# Side-chain substitutions at a nanobody–reductase interface

The target was the reductase component of 4-nitrophenol 4-monooxygenase/4-nitrocatechol 2-monooxygenase.

Target sequence: MTAISDLGTPRLASPDLLRSLFRRHAAGVAVITARGDEGPVGFTATSLASVSADPPMLSFGIGTGASSWPAISRAEHVGVHILGEHQEELAATFARSGADRFGAPTAWHEGPEGVPVLDDVLAWTVCRVHTRVPAGDHRIVLAEVRIGDPAGVGRPLLYHQGRFNALRD

Starting nanobody (VHH), numbered sequentially along the chain: QLQLVESGGGLVQAGGSLRLSCTASGRVYEMGWFRQGPGKEREFVALIFVKNGITYYADSVKGRFTISRDNAKNTLYLQMNSLKSEDTAVYYCAAQPPSGRRGGRGLYWGKGTRVTVSS

Predicted structure:
Amino acid sequence: MTAISDLGTPRLASPDLLRSLFRRHAAGVAVITARGDEGPVGFTATSLASVSADPPMLSFGIGTGASSWPAISRAEHVGVHILGEHQEELAATFARSGADRFGAPTAWHEGPEGVPVLDDVLAWTVCRVHTRVPAGDHRIVLAEVRIGDPAGVGRPLLYHQGRFNALRD
Amino acid sequence: QLQLVESGGGLVQAGGSLRLSCTASGRVYEMGWFRQGPGKEREFVALIFVKNGITYYADSVKGRFTISRDNAKNTLYLQMNSLKSEDTAVYYCAAQPPSGRRGGRGLYWGKGTRVTVSS
Repeated sequence: MTAISDLGTPRLASPDLLRSLFRRHAAGVAVITARGDEGPVGFTATSLASVSADPPMLSFGIGTGASSWPAISRAEHVGVHILGEHQEELAATFARSGADRFGAPTAWHEGPEGVPVLDDVLAWTVCRVHTRVPAGDHRIVLAEVRIGDPAGVGRPLLYHQGRFNALRD
Repeated sequence: QLQLVESGGGLVQAGGSLRLSCTASGRVYEMGWFRQGPGKEREFVALIFVKNGITYYADSVKGRFTISRDNAKNTLYLQMNSLKSEDTAVYYCAAQPPSGRRGGRGLYWGKGTRVTVSS
């Protein structure tokens, strides 16, 4: 914790302010996957949101500097996975630069549309990309849900205060 | 090891029909078809979830192809109607077994069966 005066003093906009604000925002943890020209790609996201019921749509953000962006920028379909609390290491692997994300011990298979689907998640869905909206150094990807399975067992993996967390009993 | 044996490929005229089969040697949770045309990447065709029978189709084949399964024979079918030259490919049966290591891709694959659609 910085000095007490810093906690109660307003700050002007900056990347650091944004990060500090969002440490206070609790989020679920998702992994987004796609088929790339050189094999499967994927990354950990805390920006997953439900957008529309009819047609069923969701959104997520991706940085244009991310290693997965070249594949996701071209992909017609993506996989979206809601992680369970037992999957903290999976989330970390898909967040770590340079990780061998689809090597052992990651369990996955080619799913609908050939999209990589991660095993043992709380829910997964294969979506068709609708639109990629510019947002600074990111894109907001809007995607239509095509098929999925919400019936995974367990409780969600959470992200809060820069750390992975779990629901209280 | 899960074994997948495909059959039913062949030469067929455009507008014609063909039925592919794939028999699995053990338990599966989902089965499906992929295909690879000359000089192209492998692409998804159709899939069926064994437990509840839900099917899903690539847009390019929807309305023309029908995936189905005979549970007693542990056999997957692909009925292909209104065939086009674009459907020329090696068709691969694929399946997800209950558990186990799946090497980098996580599915078991058949050897493939060739479908050639001529005009």

All structures were predicted, and every binding outcome was computed from them rather than measured.

## The CDR1 and CDR2 side of the interface

The first step introduced V28T/G100R, and the predicted affinity came out about even with that of the starting design. Neither valine nor threonine at CDR1 position 28 held a steady contact, and the new arginine in CDR3 only grazed target D120. Binder Y29 gained a hydrogen bond to target D149 without evident benefit, so the starting sequence remained the working design.

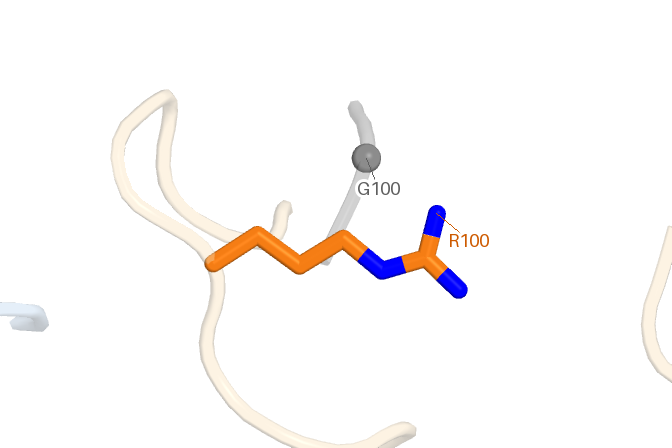
G100R, with the old binder laid onto the new pose, the old side chain in gray and the new in orange; target residues, blue in other close-ups, are too distant to be drawn. Throughout, dashed lines are the polar contacts of just the one model drawn; the text goes by what most predictions agree on, which may be fewer bonds.

Judged against the working design, F49R conferred greatly diminished predicted binding. This CDR2 phenylalanine had rested against target W124 and I147, whereas the arginine variant could not be placed reliably on the target. A charged side chain was probably a poor match for that hydrophobic patch, and F49 was retained.

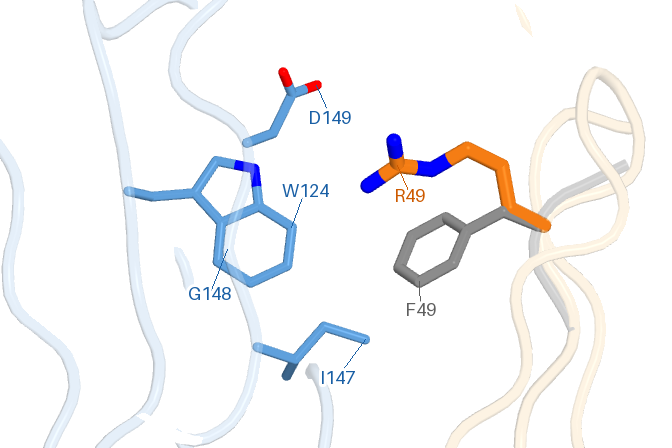
F49R, with the variant laid onto the earlier design's pose, beside target W124, I147, G148 and D149.

The computed effect of E30D on binding was essentially null. The CDR1 glutamate had only brushed target H109 and E110, and the shorter aspartate made no steady contact. Binder Q96 lost its hydrogen bond to target H109, while binder W109 gained packing against target E110. The substitution was not kept.

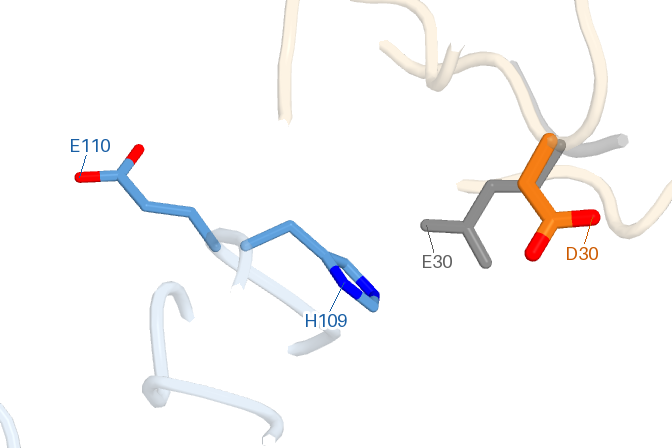
E30D beside target H109 and E110.

## The base of CDR3 and the flank of CDR2

In the modelled complex, L107N was a strongly affinity-enhancing change. Leucine at this CDR3 position had packed against target H109 and E110, both in a strand. Asparagine kept the packing on E110 and added a hydrogen bond to its backbone, although binder Q96 lost its bond to H109. An amide able to pair with the target's main chain appeared to suit the site better than a purely nonpolar group. This variant became the working design.

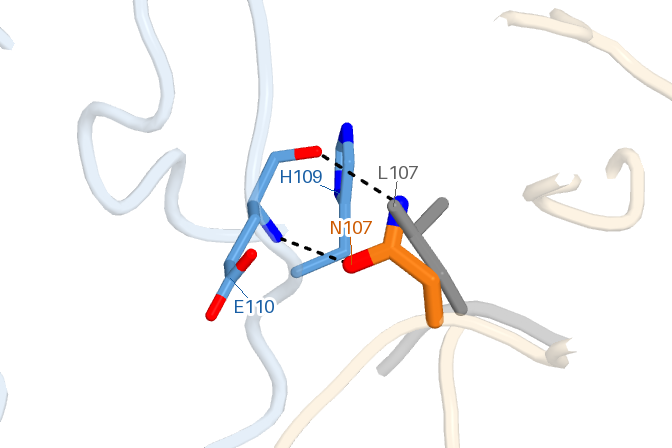
L107N beside target H109 and E110.

The predicted affinity of the I54W/G106I variant fell far behind that of the working design. Position 54 in CDR2 exchanged a marginal contact with target I147 for one with G148, and position 106 in CDR3 kept its main-chain hydrogen bond to target W108. Contacts were even gained elsewhere, including a backbone bond between binder G104 and target W108. The contacts therefore did not explain the loss, nor could it be assigned to either substitution. Both were discarded.

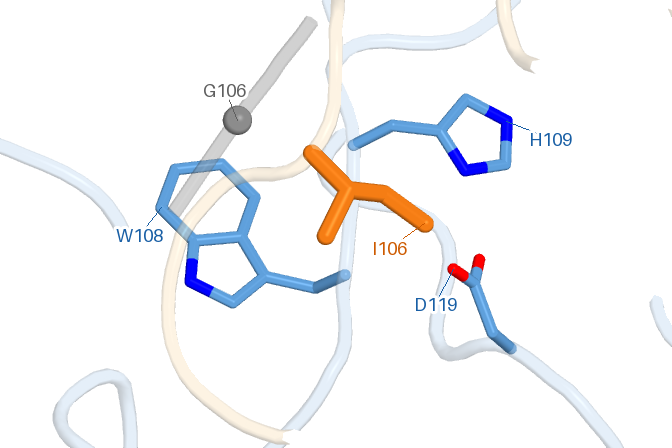
G106I beside target W108, H109 and D119.

Relative to the working design, Y56L/G106E conferred much weaker predicted binding, and no reliable pose emerged. Binder Y56, on the flank of CDR2, had lain against target P112, E113, R146 and I147 and hydrogen-bonded to E113. Leucine lacks both the ring and the hydroxyl, while glutamate at 106 may have been repelled by target D119. Either could have been responsible, and neither was carried forward.

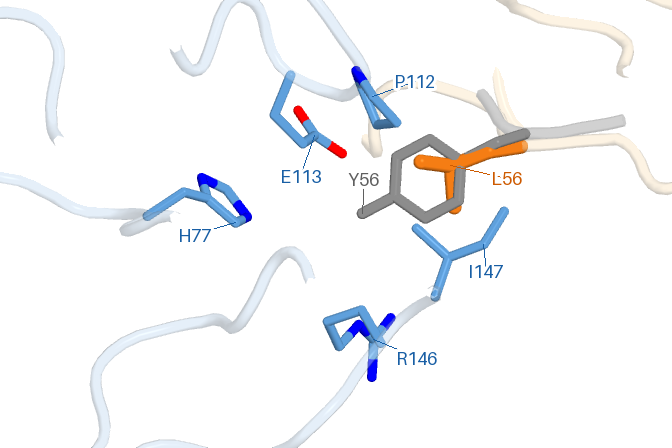
Y56L with target H77, P112, E113, R146 and I147.

The predicted effect of Q96I was favorable. Glutamine, near the start of CDR3, had by now been packing against target H109 without a hydrogen bond, and isoleucine preserved that packing. A nonpolar side chain plausibly served better than an amide with no partner on the target. Binder G104 also gained a backbone bond to target W108 and binder N107 settled against H109, while binder E30 lost a hydrogen bond to that histidine. Q96I joined the working design.

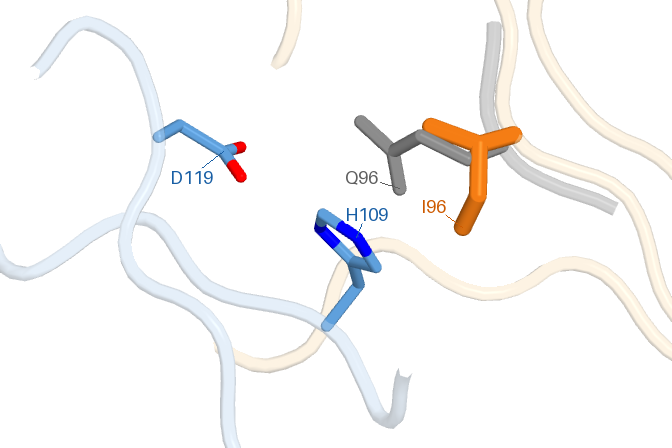
Q96I with target H109 and D119.

For the modelled complex, the reversion N107L was a strongly affinity-reducing change. Leucine still lay against target E110 but gave up the hydrogen bond to its backbone and the packing on H109. The salt bridge between binder R105 and target E110 also disappeared. This supported the inference that the amide mattered, and N107 stayed.

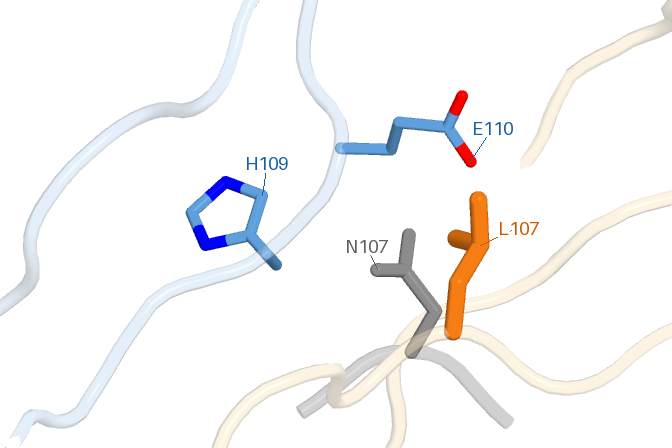
N107L beside target H109 and E110.

Set against the working design, the G106R variant came out about level in predicted affinity. Arginine preserved the main-chain bond to target W108, packed against A107 and formed a salt bridge with D119. The cost of ordering and desolvating a long side chain may have offset these additions. Glycine was thus not essential at 106, although it was retained.

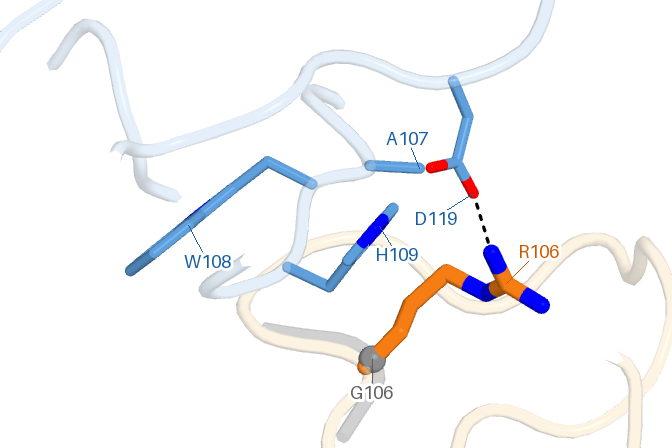
G106R with target A107, W108, H109 and D119.

Judged against the working design, E30A/N107L conferred diminished predicted binding. Alanine lost the glutamate's glancing contacts with target H109, E110 and G111, and leucine again forfeited the bond to the E110 backbone. The binder also lost the Y29 hydrogen bond to target D149 and the R42 salt bridge to target E110, though its F34 and S99 gained contacts. The earlier reversion suggested that N107L was enough to account for the decline, and the pair was dropped.

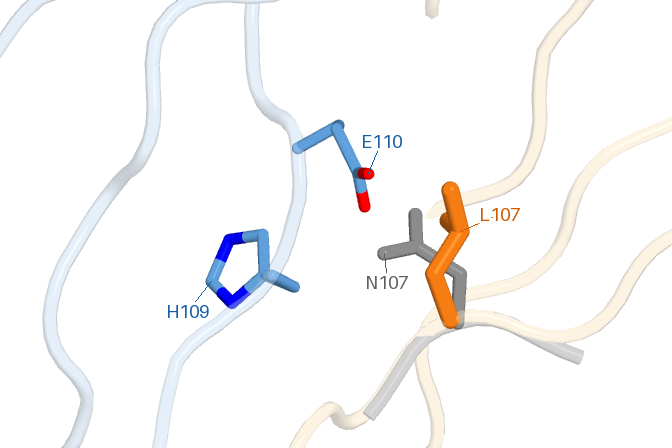
N107L, made together with E30A, beside target H109 and E110.

## The middle of CDR3 and the neighboring CDR1

R105M had a negligible computed effect on binding. Methionine packed against target W108 and E110 as arginine had, but could not form the salt bridge to E110. Binder F34 and L47 gained packing on target E110 and G111, respectively. Either these contacts compensated or the long side chain mattered more than its charge. The working design kept R105.

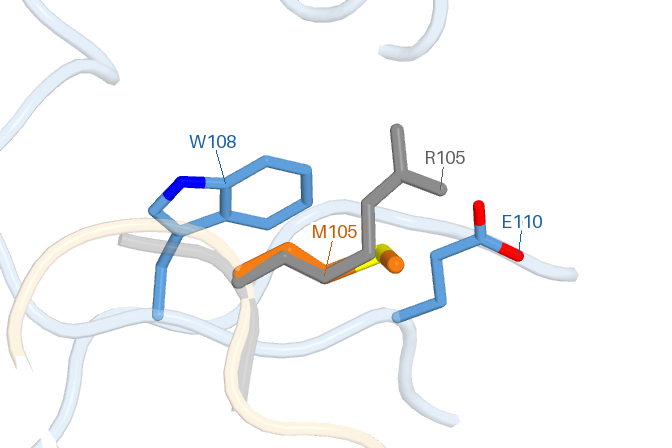
R105M beside target W108 and E110.

In the predicted complex, R102M was an affinity-reducing change. Arginine had only skimmed target A107, and methionine made similarly faint contact with T106, A107 and W108, so direct contacts offered little explanation. Positive charge may have been useful near target D119, with which R102 had formed a salt bridge in the starting design. Arginine was retained.

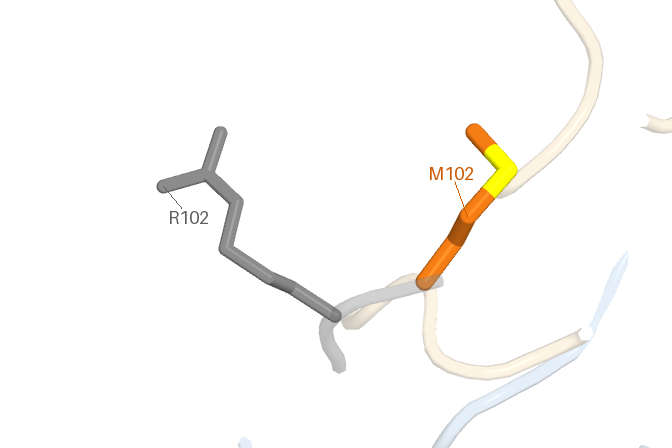
R102M, with no target residue near enough to be drawn.

The predicted affinity of the E30Y/G103P variant came out ahead of that of the working design. Where glutamate had made only light contact, tyrosine packed against target H109 and hydrogen-bonded to it. Proline replaced glycine's loose approach to the target loop from A104 to A107 with packing on A104 and P105, and may also have stiffened CDR3. Binder Y29 gained a hydrogen bond to target W124, while binder F34 and R101 gained packing on target E110 and D119, respectively. Neither substitution could be credited alone, and both were carried forward.

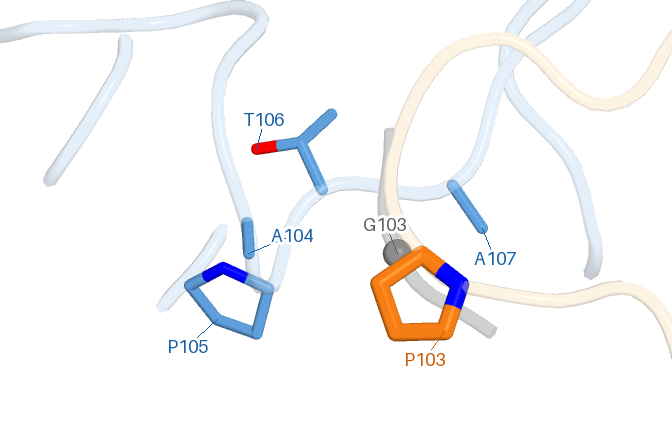
G103P beside target A104, P105, T106 and A107.

Compared with the new working design, P103Y conferred no appreciable change in predicted binding. Tyrosine covered target A104 and P105 as proline had, while binder R101 lost its packing on target D119. The position appeared to accept either ring, which argued against a special need for proline's rigidity. Proline remained in place.

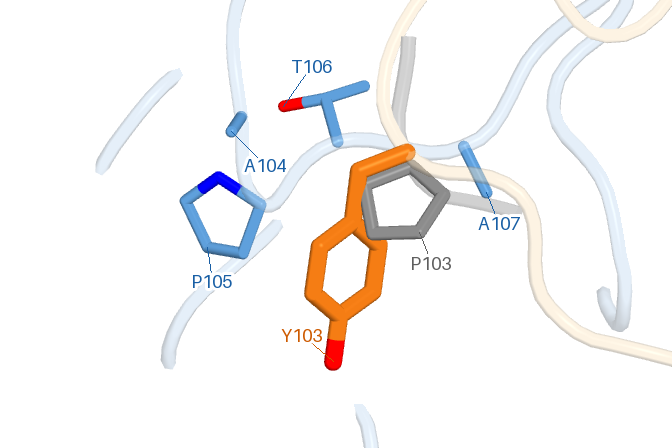
P103Y beside target A104, P105, T106 and A107.

On its own, V28T had an essentially null predicted effect. Neither residue made a steady contact with the target, consistent with a position outside the interface, and valine was kept.

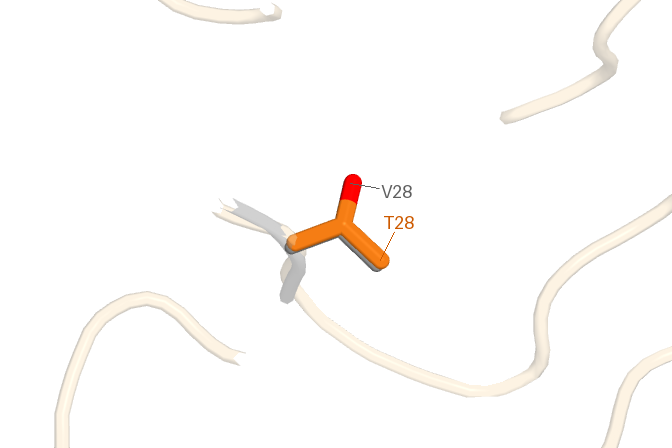
V28T, with no target residue near enough to be drawn.

## The interface as a whole

The best design carried E30Y/Q96I/G103P/L107N and was predicted to bind far better than the starting nanobody, with a confidently modelled interface.

Final sequence: QLQLVESGGGLVQAGGSLRLSCTASGRVYYMGWFRQGPGKEREFVALIFVKNGITYYADSVKGRFTISRDNAKNTLYLQMNSLKSEDTAVYYCAAIPPSGRRPGRGNYWGKGTRVTVSS

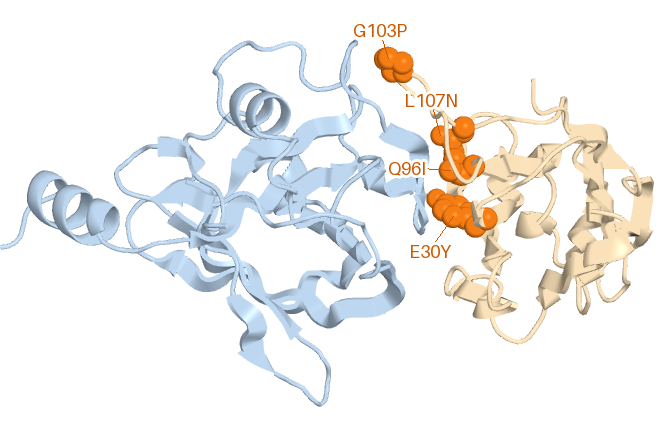
The whole final complex, with the target in pale blue, the binder in pale orange and the side chains that differ from the start as orange spheres.

The predictions favored a binder that engaged the target strand from W108 to E110 through both backbone and side chains. The clearest preference was for asparagine at binder position 107, bonded to the E110 backbone, followed by nonpolar isoleucine at 96 against H109. Tyrosine at 30 and proline at 103 were favored as a pair, with tyrosine serving about equally at 103. Binder G104 and G106 supplied main-chain bonds to target W108, and either arginine or methionine suited position 105.

Beside this strand, the favored designs kept aromatic F49 against target W124 and I147, and F44 and Y56 against target P112 and E113. They also kept salt bridges from binder E41 and R42 to target R35 and E110, respectively, although positions 41, 42 and 44 were never varied. The predictions disfavored arginine at 49, leucine at 107, methionine at 102 and the pairs I54W/G106I and Y56L/G106E, and they showed no reward for an extra salt bridge from position 106.